# An antibody Fv against a DUF1952 domain

The binder covered a surface built mainly from β-strands: an N-terminal strand and a nearby hairpin-like stretch, with hydrophobic side chains lying among charged ones. The target was a DUF1952 domain-containing protein from Chloroflexota.

Target sequence: MFERIVRGIPLWLFREYIEQIGAEGKDDGWLHGEGWRARLTQIEDFEIGSLRVGQVRLEFEGEADSVAGAMAALEPKLMRGGG

Starting Fv: VH: QVQLVQSGAEVKKPGSSVKVSCKASGGTSNASGTSWVRQAPGQGLEWMGWINTDDGTPNYAQKFQGRVIITADESSNTAYMELNSLKSEDTAVYYCAKWDIPLTYFRSSKKDEVSQIWGQGTMVTVSS VL: DIVLTQTPLSLPVSLGDQASISCRSSQSLLNSKGNNQLHWYLQKPGQSPKLLIYKASNRASGVPDRFSGSGSGTDFTLKISRVEAEDLGVYFCSQDYNGKTETFGAGTKLELK

This is the structural model for those sequences.
Amino acid sequence: MFERIVRGIPLWLFREYIEQIGAEGKDDGWLHGEGWRARLTQIEDFEIGSLRVGQVRLEFEGEADSVAGAMAALEPKLMRGGG
Amino acid sequence: QVQLVQSGAEVKKPGSSVKVSCKASGGTSNASGTSWVRQAPGQGLEWMGWINTDDGTPNYAQKFQGRVIITADESSNTAYMELNSLKSEDTAVYYCAKWDIPLTYFRSSKKDEVSQIWGQGTMVTVSS
Amino acid sequence: DIVLTQTPLSLPVSLGDQASISCRSSQSLLNSKGNNQLHWYLQKPGQSPKLLIYKASNRASGVPDRFSGSGSGTDFTLKISRVEAEDLGVYFCSQDYNGKTETFGAGTKLELK
Repeated sequence: MFERIVRGIPLWLFREYIEQIGAEGKDDGWLHGEGWRARLTQIEDFEIGSLRVGQVRLEFEGEADSVAGAMAALEPKLMRGGG
Repeated sequence: QVQLVQSGAEVKKPGSSVKVSCKASGGTSNASGTSWVRQAPGQGLEWMGWINTDDGTPNYAQKFQGRVIITADESSNTAYMELNSLKSEDTAVYYCAKWDIPLTYFRSSKKDEVSQIWGQGTMVTVSS
Repeated sequence: DIVLTQTPLSLPVSLGDQASISCRSSQSLLNSKGNNQLHWYLQKPGQSPKLLIYKASNRASGVPDRFSGSGSGTDFTLKISRVEAEDLGVYFCSQDYNGKTETFGAGTKLELK
């Protein structure tokens, strides 16, 4: 199990990124890839001073090598979506 | 790393205006979310206003309402603060600042690397 | 307008002392999301302010763990467990409770006895 908080990427786009790395949605609320699954949850915005930015909780489960591979594939997409 | 570089010192006459620039560089920062704070010699910090990141609207301290205009030019990553009808009491160092937050962080580590970046300050002297 | 009152205005210390600085707000800074919108800064002579603590108790990136913030609602405290020479300067609290405006406390000067 692995958890991250990701800022500045709306839920719908984040879902597209997870699907692009090989996942498919199921009725259980998870996105399923080969040997792994991910769950995205919209949580409260981060607010401080003039800054308000959306936050999404990313949870990964699965076989360690499969999760590591999925995370590595996802990382470039998260770098582009920031800001 | 992100830096905020402000325009140089200015000497102004009473009744004139000043426009201070604040350029963001060295990262993915934009001009939105820039706050402006001034400090008269020997005095504390005085918030002037900012531009919110969610809707881009300016908000000003009541004291400066009607005299201050804060804008952002996204194409150049530069924010501006213009103060009109200057008086000698407006002599101060003017700072810009932005919150700097990580795009992602790991909850299990509890490490969220929030910081705030401040410009170097711009001295504005108002004298006859 | 939310007023922040800092005490003391001047705090003489010896190096190695524990220091404690108070910030009291004219109204609660605890928002509906459970965050206290109160921040602490240090300004050393001739320098821009530097963020120390955000949202009452969270250390900003790169801030030593000898700095800690506490409090909720209207009463907030910044503590320095062992004062070092680099900690000398003026400490300010600020608030942004409504997400649209900000105010600063008047400052507390931390100086050697």

Numbering runs sequentially along each chain. Binder residues carry VH or VL, and unlabelled residues are the target's. At the start, CDR-H3 lay along Glu3 to Arg7, while CDR-H2 and VL met the stretch from Glu44 to Arg52. Nothing here was measured: the structures were predicted, and every effect on binding was computed from how a model rated the interface.

## 1. VH A31S+R107V

VH Ala31 had no consistent contact, and VH Arg107 packed against Glu3 and Ile5. The variant was a better predicted binder and became the incumbent.

VH Val107 kept that packing and added main-chain hydrogen bonding with Glu3, while VH Ser31 only grazed Leu51. Valine favors extended backbone, so it may have helped prolong the strand pairing, although the replacements were not tested separately.

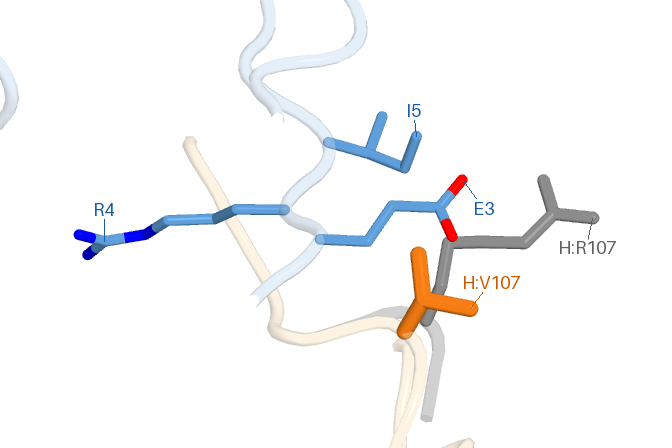
VH R107V beside Glu3, Arg4 and Ile5, with the old side chain gray, the new one orange and the target blue. The close-ups each come from a single predicted structure, whose polar contacts are dashed; the text counts only contacts that most of the models share.

## 2. VH S32Y+L103Q+T104W and VL K33R

VH Ser32 touched Leu51, VH Leu103 paired its backbone with Arg7, VH Thr104 hydrogen-bonded to Arg4 and the Ile5 backbone, and VL Lys33 formed a salt bridge with Glu47. Predicted binding was essentially unchanged, and the incumbent stayed.

VH Tyr32 reached Val53, VH Gln103 kept the pairing and bonded to the Leu78 backbone, and VL Arg33 bridged to Glu44 as well. VH Trp104 packed on Arg4 and Val6 without the threonine's hydrogen bonds. Gains and losses may have cancelled.

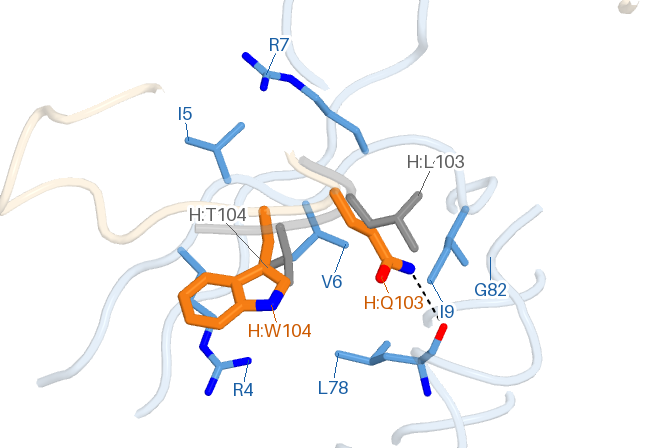
VH L103Q+T104W near Arg4, Val6, Arg7 and Leu78.

## 3. VH N30F+D54S+Y105P and VL K55R

VH Asn30 and VH Asp54 brushed Val53 and Arg52, respectively. VH Tyr105 paired with the Ile5 backbone and lay against Ile5 and Arg7, and VL Lys55 contacted Glu47 and Ile48. The result was a large predicted loss.

VH Pro105 lay against Leu78 and Met79 instead, and neighboring hydrogen bonds to Arg4 and Arg7 disappeared. Proline has no amide hydrogen to donate, making broken strand pairing the likeliest cause. VH Phe30 gained packing, VH Ser54 lost contact, and VL Arg55 behaved like the lysine.

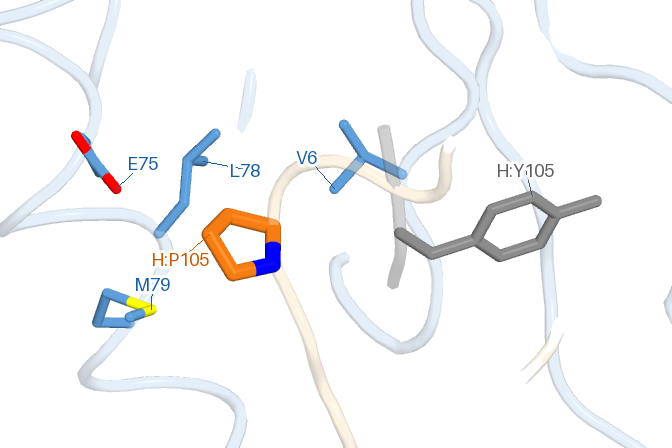
VH Y105P near Val6, Leu78 and Met79, with the old binder superposed on the new pose.

## 4. VH T104I+F106R

VH Thr104 hydrogen-bonded to Arg4 and Ile5, and VH Phe106 packed on Arg4 and Met71. This variant scored below the incumbent.

VH Ile104 reached Leu78 but had no hydroxyl to offer. VH Arg106 left Met71 and placed a positive charge beside Arg4, so repulsion plausibly contributed.

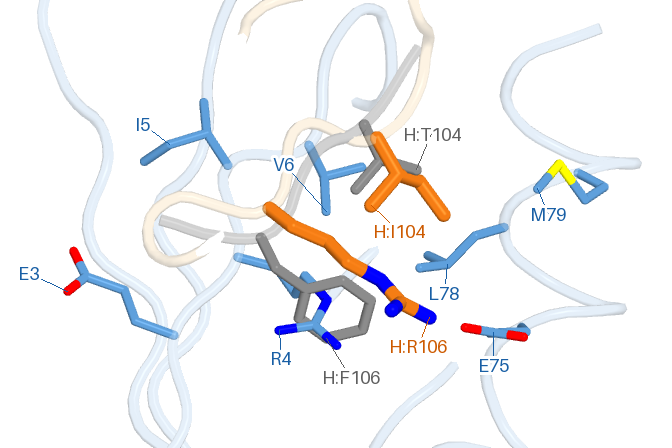
VH T104I+F106R near Arg4, Ile5, Val6 and Leu78.

## 5. VH N30Y+L103F+F106Y and VL Q37R

VH Asn30 grazed Val53, VH Leu103 paired with Arg7, and VH Phe106 lay on Arg4 and Met71. VL Gln37 made only glancing contact with Glu47 and Ile48. Predicted binding improved, and all four replacements were carried forward.

VL Arg37 formed a salt bridge with Glu47 and a hydrogen bond to the Gly49 backbone. VH Tyr30 packed on Val53, VH Phe103 kept its pairing and touched Gly82, and VH Tyr106 stayed on Arg4. The charge pair is an attractive explanation, but the aromatic replacements could share the credit.

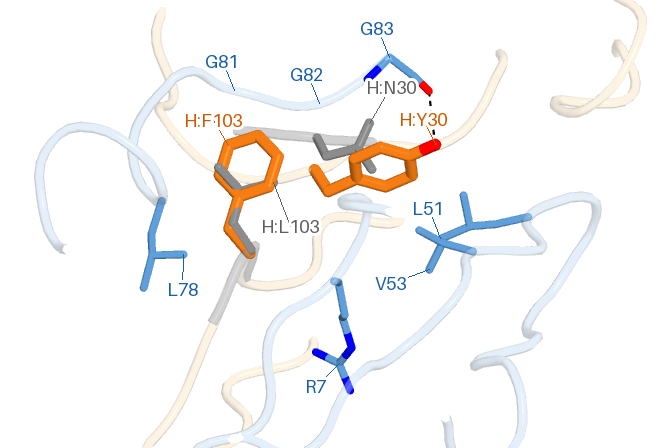
VH N30Y+L103F near Arg7, Val53 and Gly82.

## 6. VH Y105L and VL H39S

VH Tyr105 covered Ile5 and Arg7, and VL His39 packed on Ile48. The variant was predicted to bind much more weakly.

VH Leu105 preserved the backbone pairing but no longer reached Arg7, and VL Ser39 lost Ile48. CDR-H2 also lost hydrogen bonds to Ser50. Strand pairing alone was evidently insufficient, and either ring may have supplied important packing.

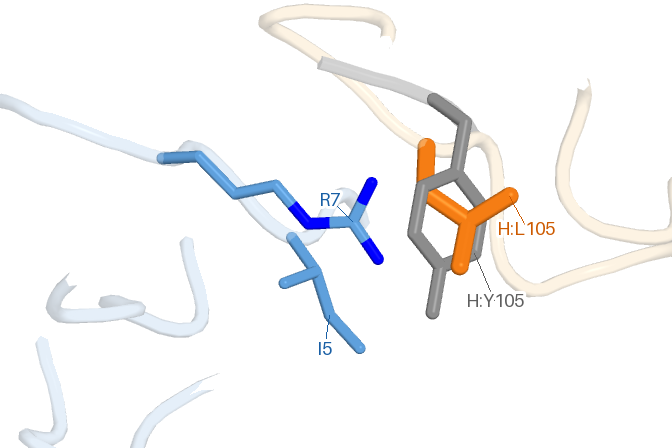
VH Y105L beside Ile5 and Arg7.

## 7. VH I101L+V114M

VH Ile101 sat among Arg7, Phe46 and Leu51, with VH Val114 also on Phe46. The pair made a poorer predicted binder.

VH Leu101 kept the same partners and VH Met114 added Ile48, while VH Thr53 lost its packing on Leu51. These contacts hardly explain the loss, though the patch may be sensitive to side-chain shape.

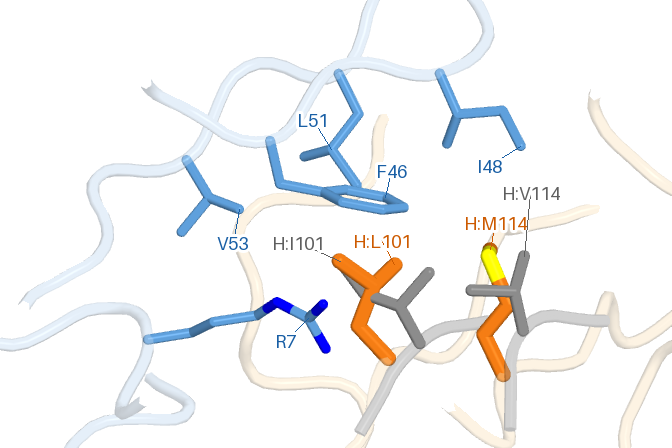
VH I101L+V114M near Arg7, Phe46, Ile48 and Leu51.

## 8. VH S32N+N52D+T104S+Q116E

VH Ser32 and VH Asn52 lightly touched Leu51 and Ser50, respectively. VH Thr104 bonded to Arg4 and Ile5, and VH Gln116 had no steady contact. This combination scored above the incumbent and replaced it.

VH Ser104 retained the Arg4 hydrogen bond and packed on Arg4 and Val6. VH Asp52 still only grazed Ser50, and neither VH Asn32 nor VH Glu116 engaged the target. The contacts offer no clear reason for the gain.

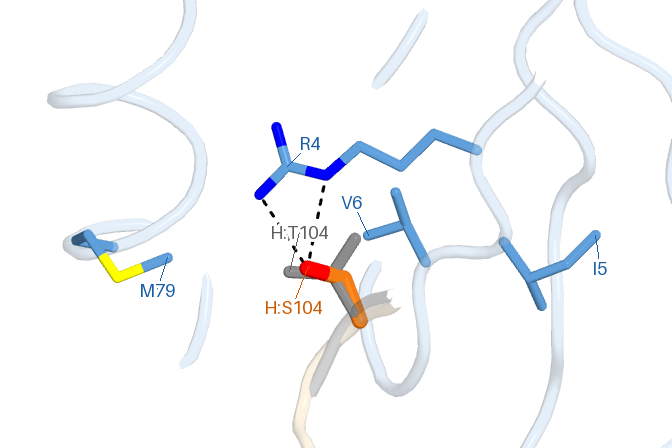
VH T104S beside Arg4, Ile5 and Val6.

## 9. VH W50Q+I101E and VL K33N+H39L

VH Trp50 packed on Gly49 and Ser50, VH Ile101 on Arg7, Phe46 and Leu51, VL Lys33 on Glu44 and Glu47, and VL His39 on Ile48. Predicted binding fell sharply.

The model could not place the Fv reliably, so no new contacts could be assigned. A carboxylate against Phe46 and Leu51 would probably be costly, as might losing the tryptophan or the lysine's salt bridge.

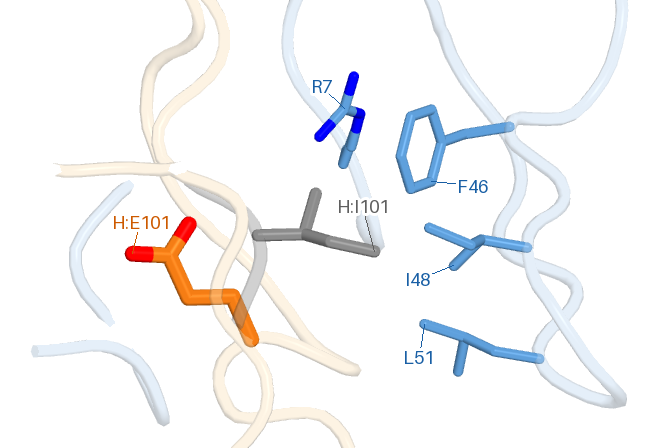
VH I101E with Arg7, Phe46, Ile48 and Leu51.

## 10. VH D54A+P102I+F103R+Y106I

VH Asp54 formed a salt bridge with Arg52, VH Pro102 and VH Phe103 bonded to Arg7 through their backbones, and VH Tyr106 packed on Phe2 and Arg4. The variant scored far below the incumbent.

The pose shifted. VH Ile102 and VH Arg103 lay toward the C-terminal glycines, the latter pairing with Gly8, while VH Ile106 reached Leu78 and Met79. VH Ala54 made no steady contact. Removing the proline may have loosened the loop's register.

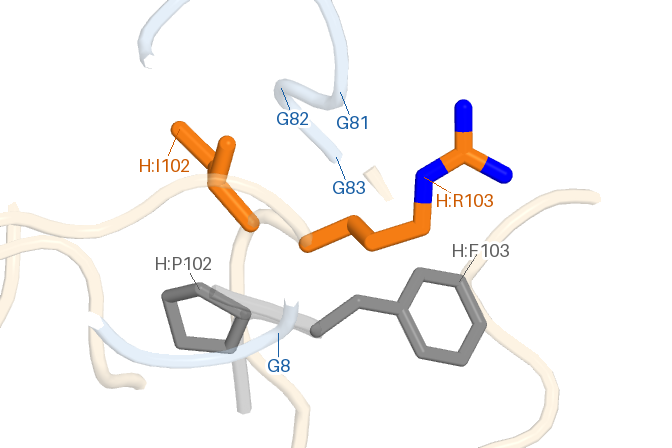
VH P102I+F103R near Gly8, Gly81 and Gly82, with the old binder superposed on the new pose.

## 11. VH W99F+Y106T

VH Trp99 rested on Ile48, and VH Tyr106 on Phe2 and Arg4. Shrinking both gave a much poorer predicted binder.

No dependable pose emerged. The large rings may have supported separate parts of the interface, but their contributions could not be disentangled.

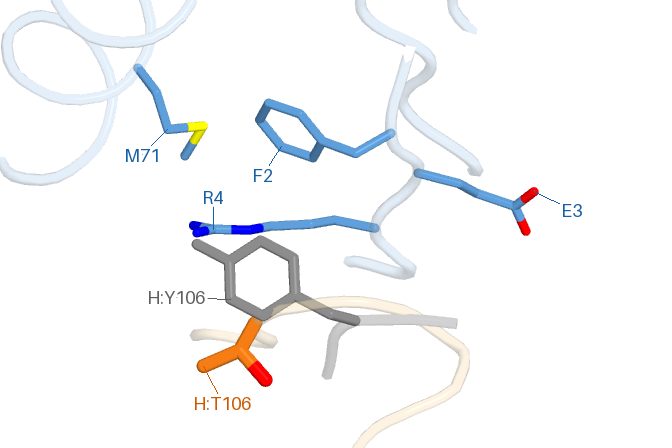
VH Y106T with Phe2, Arg4 and Met71.

## 12. VH S104I+D112E and VL D96S+G99Y

VH Ser104 bonded to Arg4, VH Asp112 bridged to Arg7, VL Asp96 bonded to the Gly49 backbone, and VL Gly99 skimmed Gly49 and Ser50. A large predicted loss followed.

VH Glu112 kept the salt bridge, but VH Ile104 and VL Ser96 lost the hydrogen bonds. VL Tyr99 engaged Ser50 and Arg52 while CDR-H2 lost bonds to Ser50, suggesting that the new ring crowded this turn.

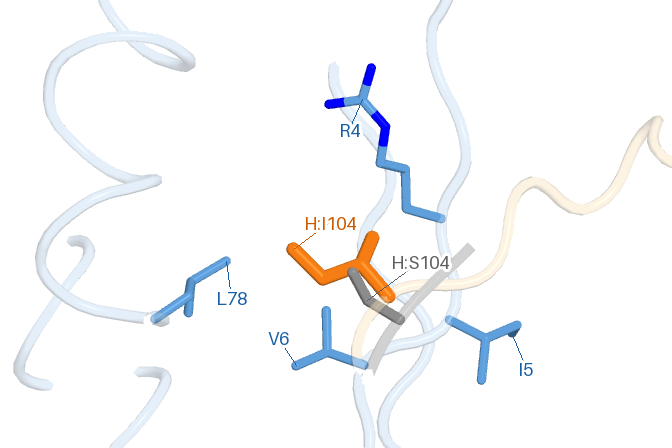
VH S104I near Arg4, Ile5 and Val6.

## 13. VH I101V+P102R+F103Y and VL R37S

VH Ile101 packed on Arg7, Phe46 and Leu51, VH Pro102 and VH Phe103 held Arg7, and VL Arg37 held Glu47 and Gly49. Predicted binding was greatly reduced.

In a shifted pose, VH Val101 retained only Leu51, VH Arg102 paired with Gly82, VH Tyr103 scarcely reached Arg7, and VL Ser37 lost contact. As in variant 10, replacing the proline coincided with losing the hold on Arg7.

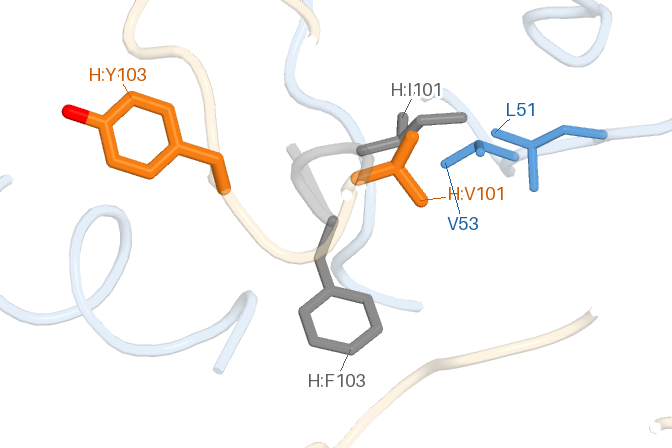
VH I101V+F103Y near Leu51 and Val53, with the old binder superposed on the new pose.

## 14. VH S104L+V107R and VL R37L+Y54D

VH Ser104 bonded to Arg4, VH Val107 paired with Glu3, VL Arg37 bridged to Glu47, and VL Tyr54 packed on Ile48. This was a far poorer predicted binder.

The Fv moved, and those polar contacts vanished, although VL Asp54 kept Ile48 and bonded to Gly49. VH Arg107 again failed to pair with Glu3, consistent with valine suiting the strand better.

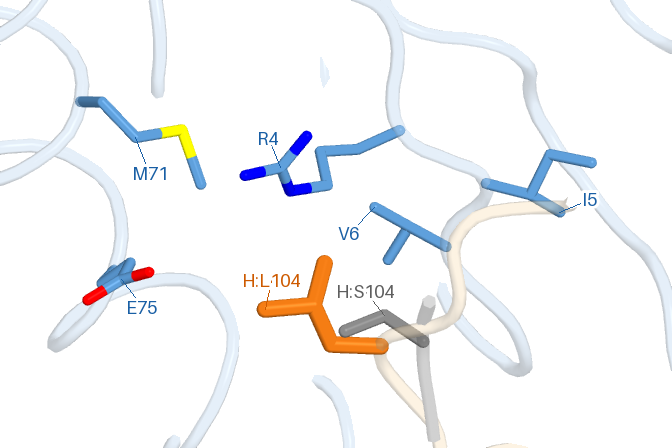
VH S104L near Arg4, Val6 and Met71.

## 15. VH Y30F+F103V+Y105W and VL R37I

VH Tyr30 grazed Val53, VH Phe103 and VH Tyr105 paired with Arg7 and Ile5, and VL Arg37 held Glu47 and Gly49. The variant scored well below the incumbent.

The pose changed, with VH Trp105 packing against Met71, Leu74 and Leu78, VH Val103 against Ile9, and VH Phe30 against Pro10 and Leu13. This hydrophobic contact apparently could not compensate for the lost strand pairing and salt bridge.

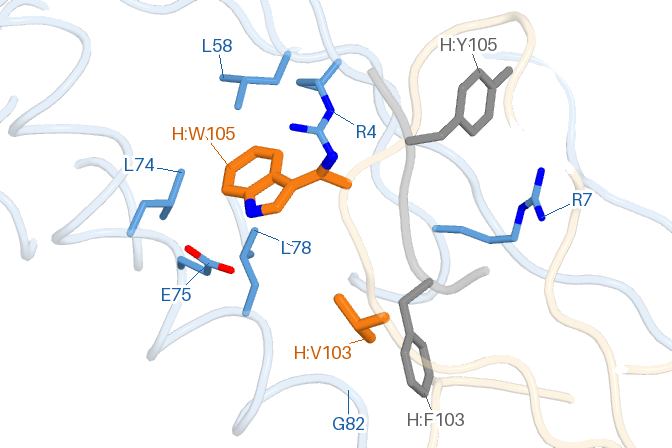
VH F103V+Y105W near Arg4, Arg7, Leu74 and Leu78.

## 16. VH D52N and VL R37Q

VH Asp52 lightly touched Ser50, and VL Arg37 engaged Glu47 and Gly49. With both returned to their starting residues, predicted binding was reduced.

VL Gln37 kept the Gly49 hydrogen bond but lost the salt bridge, supporting a role for the charge. VH Asn52 lost contact and neighboring bonds to Ser50 disappeared, so the aspartate may also have mattered.

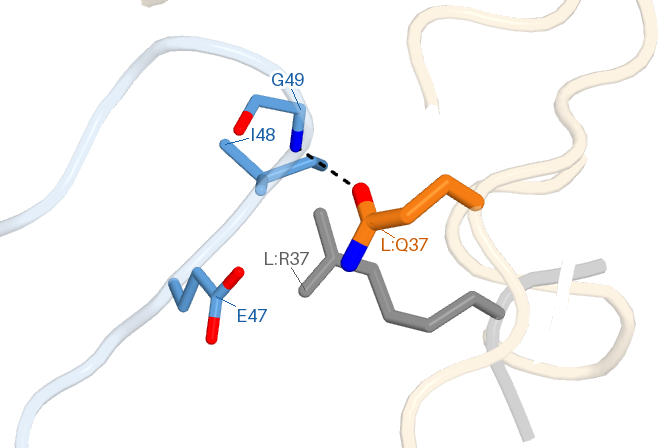
VL R37Q beside Glu47, Ile48 and Gly49.

## What the predictions favor

The best design was variant 8, predicted to bind much more tightly than the start, with a confidently modelled interface. It carried VH N30Y+A31S+S32N+N52D+L103F+T104S+F106Y+R107V+Q116E and VL Q37R.

Final Fv: VH: QVQLVQSGAEVKKPGSSVKVSCKASGGTSYSNGTSWVRQAPGQGLEWMGWIDTDDGTPNYAQKFQGRVIITADESSNTAYMELNSLKSEDTAVYYCAKWDIPFSYYVSSKKDEVSEIWGQGTMVTVSS VL: DIVLTQTPLSLPVSLGDQASISCRSSQSLLNSKGNNRLHWYLQKPGQSPKLLIYKASNRASGVPDRFSGSGSGTDFTLKISRVEAEDLGVYFCSQDYNGKTETFGAGTKLELK

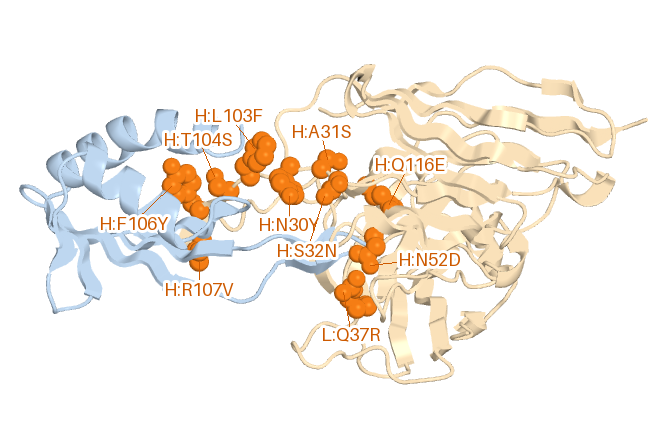
The final complex, with the target pale blue, the binder pale orange and side chains that differ from the start as orange spheres.

The predictions favored a CDR-H3 that paired like a β-strand with Glu3, Ile5 and Arg7 through VH Val107, Tyr105 and Phe103. Around that pairing, they preferred proline at VH 102, tyrosine at VH 105, an aromatic ring at VH 106 and a small hydroxyl side chain at VH 104, although tryptophan there was tolerated in one combination.

On the adjoining surface, they favored VH Ile101 against Phe46 and Leu51, rings such as VH Trp99 and VL His39 around Ile48, and CDR-H2 backbone bonds to Ser50. Charges were matched, with VL Lys33 and Arg37 facing Glu47, VH Asp112 facing Arg7, and VH Asp54 facing Arg52.

Since replacements always came in groups, each preference remains an inference. The changes to avoid appeared to be proline within the paired strand, aliphatic bulk at VH 104, positive charge at VH 106, smaller residues in place of the interface rings, and extra hydrophobic contact gained at the expense of strand register.